# Substitutions in a minibinder against a ProQ/FinO family protein

Target, a ProQ/FinO family protein from Morganellaceae (possibly a single domain): MAKHWTIFNEPEAKPLMIGIKEVMIAEVKDKGLDIPESHIKQGLRSYISRKTYLKALTLGGNRFDMNGRPKGEITPQQQALAKQMLVEWAKKIAM

Starting minibinder, 84 residues: SLEKEIKKLKKILDNIDFDKISPKELKKIFDRILKVAKKSPSDEAIDVLIQFMMFVMESENQQEFLEEHVDEFKKVLEKVLKKQ

The predicted pose of the binder on its target:
Amino acid sequence: MAKHWTIFNEPEAKPLMIGIKEVMIAEVKDKGLDIPESHIKQGLRSYISRKTYLKALTLGGNRFDMNGRPKGEITPQQQALAKQMLVEWAKKIAM
Amino acid sequence: SLEKEIKKLKKILDNIDFDKISPKELKKIFDRILKVAKKSPSDEAIDVLIQFMMFVMESENQQEFLEEHVDEFKKVLEKVLKKQ
Repeated sequence: MAKHWTIFNEPEAKPLMIGIKEVMIAEVKDKGLDIPESHIKQGLRSYISRKTYLKALTLGGNRFDMNGRPKGEITPQQQALAKQMLVEWAKKIAM
Repeated sequence: SLEKEIKKLKKILDNIDFDKISPKELKKIFDRILKVAKKSPSDEAIDVLIQFMMFVMESENQQEFLEEHVDEFKKVLEKVLKKQ
């Protein structure tokens, strides 16, 4: 999936739109891309599990689709929770 | 043992489809994670708790679950930080 959507190759993660999985699946079907749905699920799970992704959530602001276009926002509640989680992750755990 | 439970929970998180799992089943898993994190706030238990929260927060179909339980998430994280 990173070969088709270059946002996933960038060194700094961008917060993704809620529901991006279904939008990506729809594009695969619409364009006849050779990307299994299981690869989309696993790739997104891996991407959002990154420490740099959690860092991006702490900054707030926009969420983005797989083409880097703004789609939705990080809510204040989500941002606050991300900040709390990053404190714990930075102290103890390497993913 | 708690170590054994943590390993089981990690496997469960690796295999859950957070977009399809029912809120009732998700609550059962949440309660198991909370129990382990409260009783023995190890690095692995905290990692499991954080991964769970990340997956819920980013799942289209679990936003109501997040809203209902966010205060409990925060309380447990605070307790874990205090014990660290």

Binder helices 3 and 4 lay against a largely hydrophobic, helical surface formed by target Ile48, Tyr53, Leu54, Leu57, Leu81 and Met85. The site also included charged and polar target residues, among them Lys21, Arg45, Arg63, Gln84 and Lys92. All structures and outcomes described here were predicted computationally, and none was measured in an experiment.

## Design 1: K8E+F55R

Binder Lys8, in helix 1, had no stable target contact, while Phe55, in helix 3, rested against target Arg45 and Ile48. The design scored level with the starting sequence, which remained the parent (the best design so far). Arg55 still lay against target Arg45, suggesting that this position tolerated a like charge.

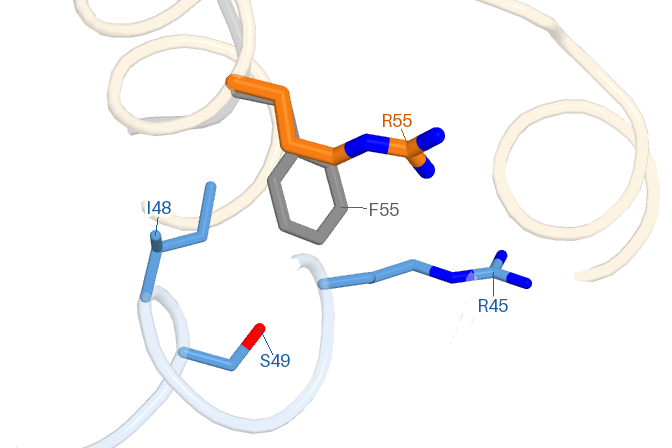
F55R beside target Arg45, Ile48 and Ser49, with the old side chain in gray, the new one in orange and target residues in blue. These views use one predicted model apiece and draw its polar contacts as dashes; the text counts only contacts that most of the models share.

## Design 2: I16E+E58W

Binder loop residue Ile16 made a backbone hydrogen bond to target Arg45. Glu58, in binder helix 3, touched target Ile48, hydrogen-bonded to Tyr53 and formed a salt bridge with Arg63. The pair scored below the parent. Glu16 only grazed target Arg45, and Trp58 lay against target Ile20, Leu44 and Ile48. The new packing may not have repaid the lost polar bonds.

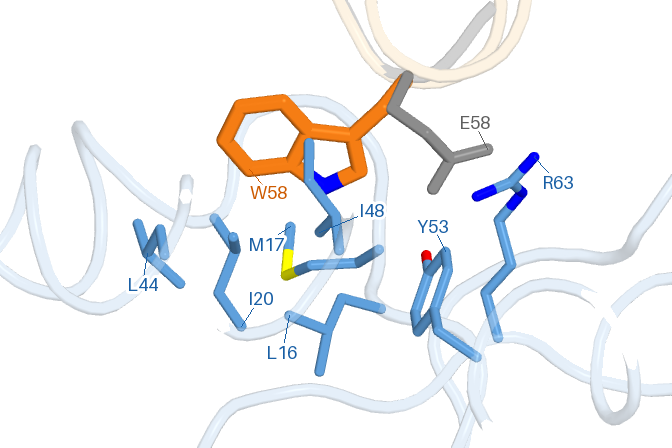
E58W among target Ile20, Leu44, Ile48, Tyr53 and Arg63.

## Design 3: E58I+L81K

Isoleucine replaced binder Glu58, the partner of target Tyr53 and Arg63, and lysine replaced binder Leu81, which met target Glu88 from helix 4. The design scored about the same as the parent and was not kept. Ile58 contacted target Ile20 and Ile48 and made a backbone-to-backbone hydrogen bond with Gly19, while Lys81 lay against the like-charged target Lys91. These contacts may have offset those lost.

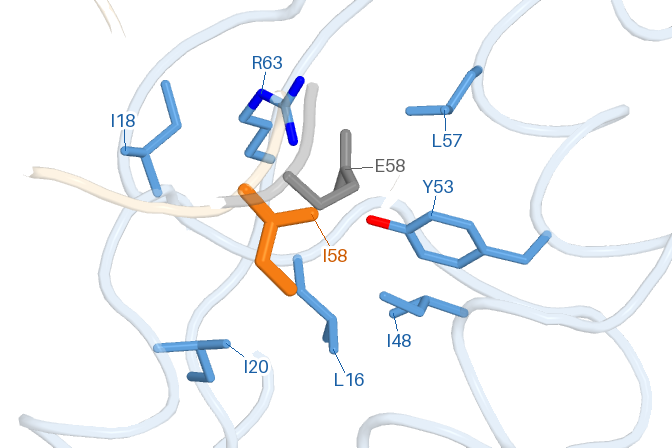
E58I with target Ile20, Ile48, Tyr53 and Arg63.

## Design 4: D43K+K74R

In the binder, Asp43 (helix 3) touched target Lys92, and Lys74 (helix 4) made a backbone hydrogen bond to target Gln84. This design scored above the parent and replaced it. Lys43 still touched target Lys92, whereas Arg74 kept the backbone bond and added hydrogen bonding and packing with target Gln84. That fuller engagement was a plausible source of the gain, although neither substitution was tested alone.

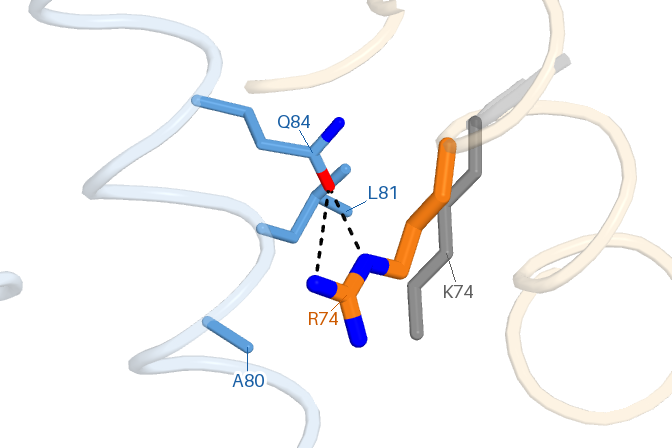
K74R beside target Ala80, Leu81 and Gln84.

## Design 5: L13S+R74L

Binder Leu13, in helix 1, made a backbone hydrogen bond to target Arg45, and Arg74 was bonded to target Gln84. With both replaced, the design scored below the parent. Ser13 preserved its backbone bond, but Leu74 only packed against target Leu81 and Gln84. The missing hydrogen bonds may explain the decline, though serine could also have weakened helix 1.

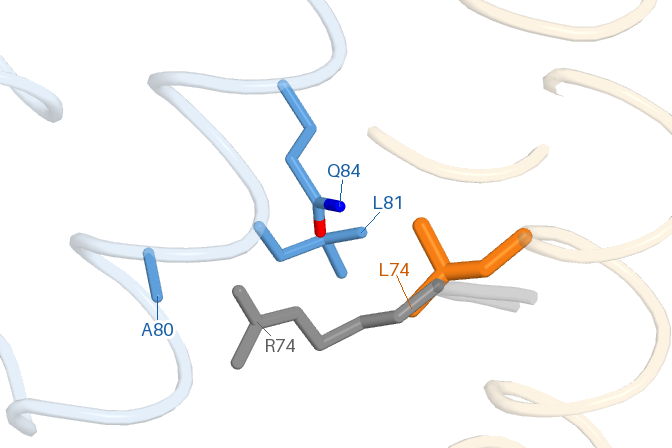
R74L beside target Ala80, Leu81 and Gln84.

## Design 6: M54F+R74K

Binder Met54, in helix 3, sat among target Tyr53, Leu54, Leu57 and Met85, while binder Arg74 engaged target Gln84. The result scored far below the parent. Phe54 reached target Ile48 but not Leu57, and Lys74 lost a hydrogen bond to target Gln84. A rigid ring may have fitted this surface less well than flexible methionine, compounding any cost of restoring lysine.

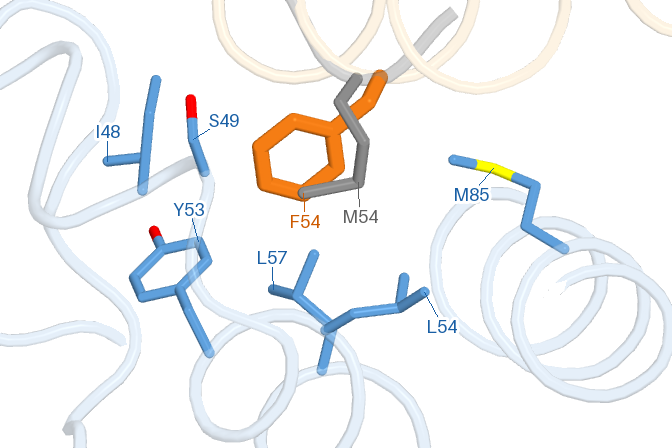
M54F among target Ile48, Tyr53, Leu54, Leu57 and Met85.

## Design 7: E58I+R74F

Hydrophobic side chains replaced binder Glu58, which bonded to target Tyr53 and Arg63, and binder Arg74, which bonded to target Gln84. The design scored far below the parent, and its placement on the target could not be predicted reliably. Because E58I had been tolerated in design 3, R74F or the joint removal of both polar anchors was the likelier cause.

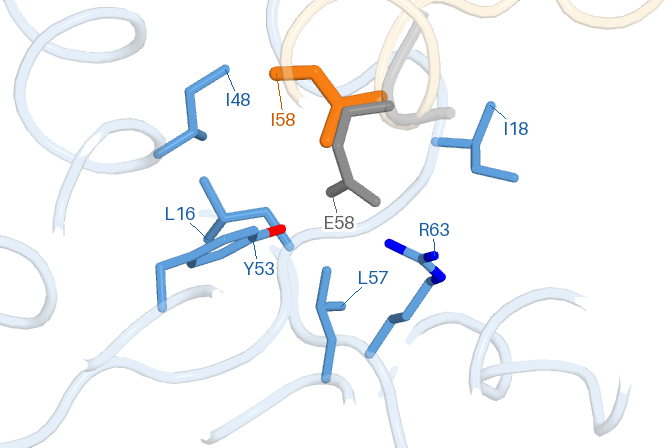
E58I with target Ile48, Tyr53, Leu57 and Arg63.

## Design 8: F18Q+L77N

Binder Phe18, in a loop, brushed target Arg45, and Leu77, in binder helix 4, lay against target Gln84 and Met85. These substitutions scored below the parent. Gln18 made only marginal contact with target Lys21, which lost its salt bridge to binder Asp17, and Asn77 met target Glu88 instead of its former partners. Losing either that bridge or the hydrophobic contact with target Met85 could have contributed.

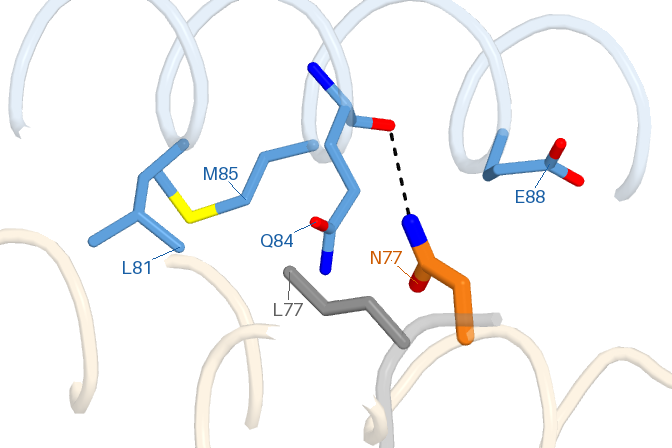
L77N near target Leu81, Gln84, Met85 and Glu88.

## Design 9: E58F+Q63H

Binder Glu58, paired with target Tyr53 and Arg63, was changed along with Gln63 in binder helix 4, which touched target Ile18 and hydrogen-bonded to Gln78. The combination scored far below the parent. The modelled complex was too uncertain to yield contacts, so the loss of both sets of polar bonds was only a possible explanation.

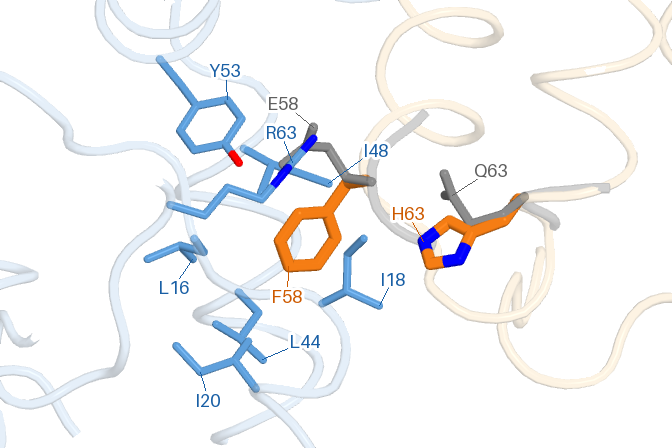
E58F+Q63H with target Ile18, Ile48, Tyr53 and Arg63.

## Design 10: K43D+I50Y

In binder helix 3, Lys43 touched target Lys92, and Ile50 lay against target Met85 and Trp89. The design scored on a par with the parent, which was retained. Both positions kept their partners, and Tyr50 added a hydrogen bond to the backbone of target Met85. There appeared to be room for a larger side chain, though opposing effects of the two substitutions could not be excluded.

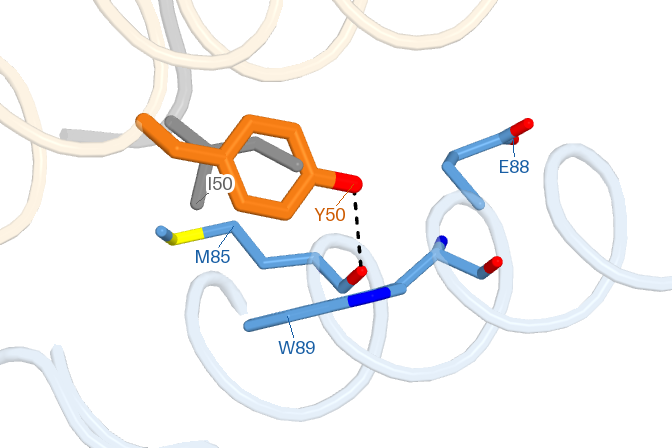
I50Y beside target Met85, Glu88 and Trp89.

## Design 11: D47H

Binder Asp47, in helix 3, formed a salt bridge with target Lys92. The single substitution scored above the parent and was carried forward. His47 gave up the bridge and settled against target Ile93, while binder Met54 lost contact with target Tyr53 and Leu57. A largely neutral ring may have suited this partly hydrophobic spot better than a carboxylate.

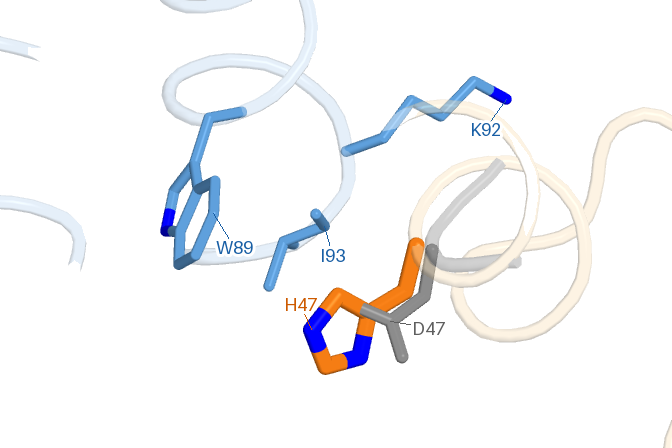
D47H beside target Trp89, Lys92 and Ile93.

## Design 12: I16E+F55D

Acidic residues replaced binder Ile16, with its backbone hydrogen bond to target Arg45, and binder Phe55, which touched target Arg45 and Ile48. The design scored about level with the parent and was set aside. Glu16 had no lasting target contact, while Asp55 formed a salt bridge with target Arg45, so gain and loss may have cancelled.

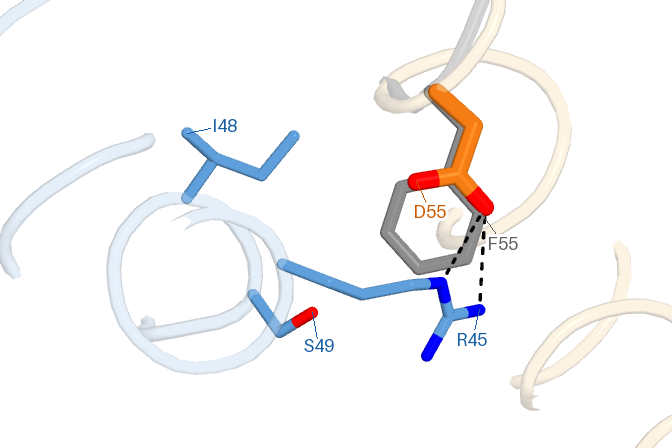
F55D beside target Arg45, Ile48 and Ser49.

## Design 13: F30K+F55K

Binder Phe30, in helix 2, made no persistent target contact, and Phe55 rested on target Arg45 and Ile48. Scoring above the parent, this design took its place. Lys30 stayed out of the interface, while Lys55 lay against target Arg45 despite their like charges and hydrogen-bonded to target Ser49. That bond may have helped, but an effect of F30K on the binder itself could not be separated from it.

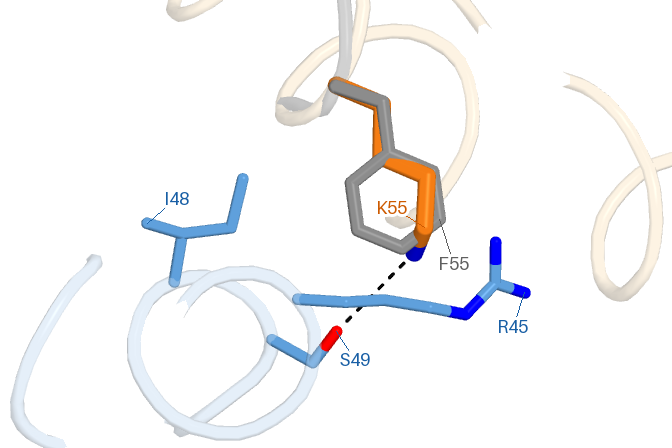
F55K beside target Arg45, Ile48 and Ser49.

## Design 14: K43R+E58I

Binder Lys43 now touched target Ile93, and binder Glu58 contacted target Ile48 and Leu57 besides bonding to Tyr53 and Arg63. The pair scored below the parent. Arg43 reached target Lys92 and Ile93, while Ile58 only packed against target Leu16 and Ile48, without the backbone bond seen in design 3. Binder Lys55 also lost its bond to target Ser49. Uncompensated loss of polar contacts was a likely cause.

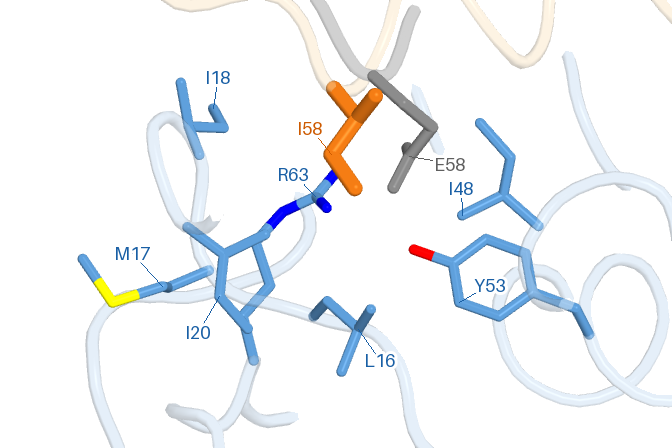
E58I with target Leu16, Ile48, Tyr53 and Arg63.

## Design 15: D14Y+M57Y

Binder Asp14, in helix 1, held target Arg45 through a salt bridge and a backbone hydrogen bond. Binder Met57, in helix 3, lay against target Gln78 and Leu81. The two tyrosines scored far below the parent, and no dependable binding arrangement emerged. Loss of the acidic group or crowding at position 57 might have been responsible.

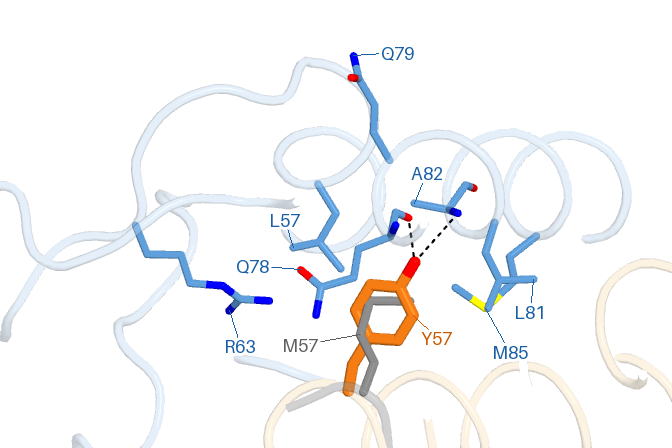
M57Y among target Leu57, Gln78, Leu81, Ala82 and Met85.

## Design 16: F73Y+Q84E

Binder Phe73, in helix 4, contacted target Leu81, and the binder's terminal Gln84 grazed target Lys91 and Lys92. This design scored far below the parent. Tyr73 kept its partner, Glu84 had no stable one, and binder Leu77 lost target Met85. These modest contact changes did not explain so large a fall.

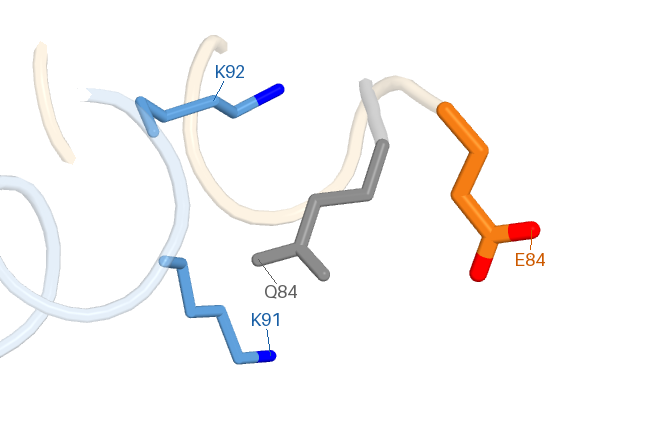
Q84E near target Lys91 and Lys92.

## Design 17: S59Q+L77P

Binder loop residue Ser59 lightly touched target Ile18, while binder Leu77 spanned target Gln84, Met85 and Glu88. Together the substitutions scored far below the parent. Gln59 remained peripheral, and Pro77 kept only target Glu88. Binder Phe73 lost target Leu81, and binder Arg74 lost a hydrogen bond to target Gln84, consistent with proline distorting helix 4.

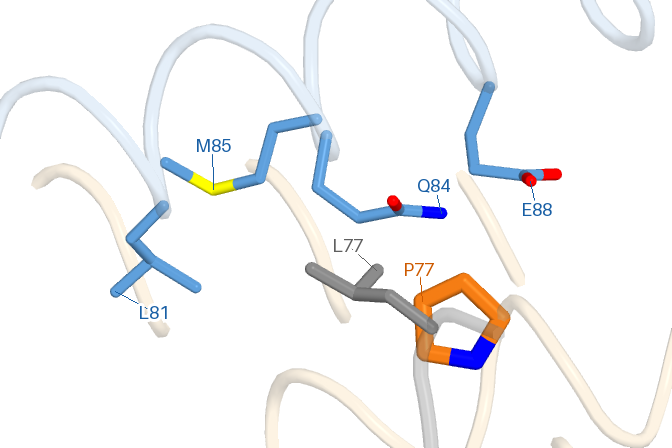
L77P near target Leu81, Gln84, Met85 and Glu88.

## Design 18: E60I

Binder Glu60, in the loop between helices 3 and 4, lay against target Ile18 and Gly19. Isoleucine here scored far below the parent. Ile60 kept both partners, but binder Lys55, Glu58 and Leu77 lost their respective interactions with target Ser49, Leu57 and Met85, and binder Asp19 approached the like-charged target Glu22. A branched hydrophobic residue may have altered the loop and shifted the wider interface.

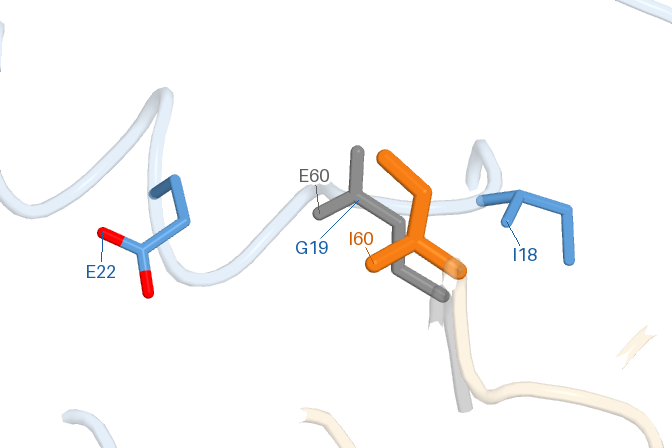
E60I beside target Ile18, Gly19 and Glu22.

## Final design: F30K+D43K+D47H+F55K+K74R

Design 13 was the best overall. It scored far above the starting sequence, and its interface was predicted with confidence.

Final sequence: SLEKEIKKLKKILDNIDFDKISPKELKKIKDRILKVAKKSPSKEAIHVLIQFMMKVMESENQQEFLEEHVDEFRKVLEKVLKKQ

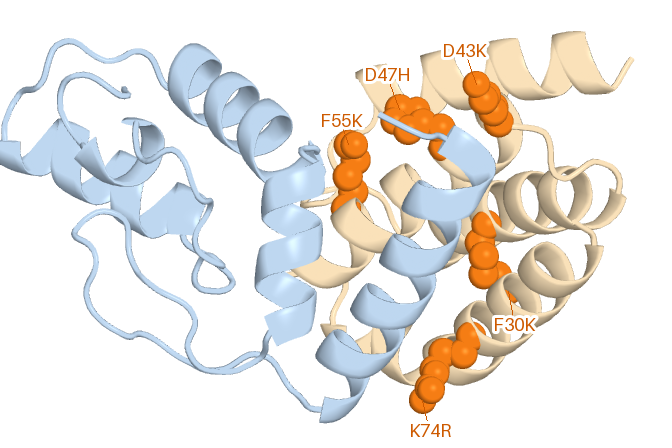
The final complex, with the target in pale blue, the binder in pale orange and the side chains that differ from the start as orange spheres.

## What the predictions favored

The predictions favored a hydrophobic binder face of Ile50, Met53, Met54, Met57, Phe73 and Leu77, covering target Leu54, Leu81, Met85 and Trp89. Polar binder residues surrounded it: Asp14 for target Arg45, Glu58 for target Tyr53 and Arg63, Gln63 for target Gln78, and Arg74 for target Gln84.

Single substitutions gave the clearest preferences: histidine over aspartate at binder position 47, beside target Ile93, and glutamate over isoleucine at position 60. Binder position 55 accepted either charge, with lysine reaching target Ser49 in the best design. Position 43 also accepted either charge, and position 50 appeared to accommodate tyrosine.

The predictions disfavored designs with aromatic residues at binder positions 54, 57 or 58, replacements of Arg74, asparagine or proline at 77, or F73Y+Q84E, although all of this evidence came from paired substitutions. No design that traded the polar bonds of binder Glu58 or Arg74 for a hydrophobic side chain scored above its parent.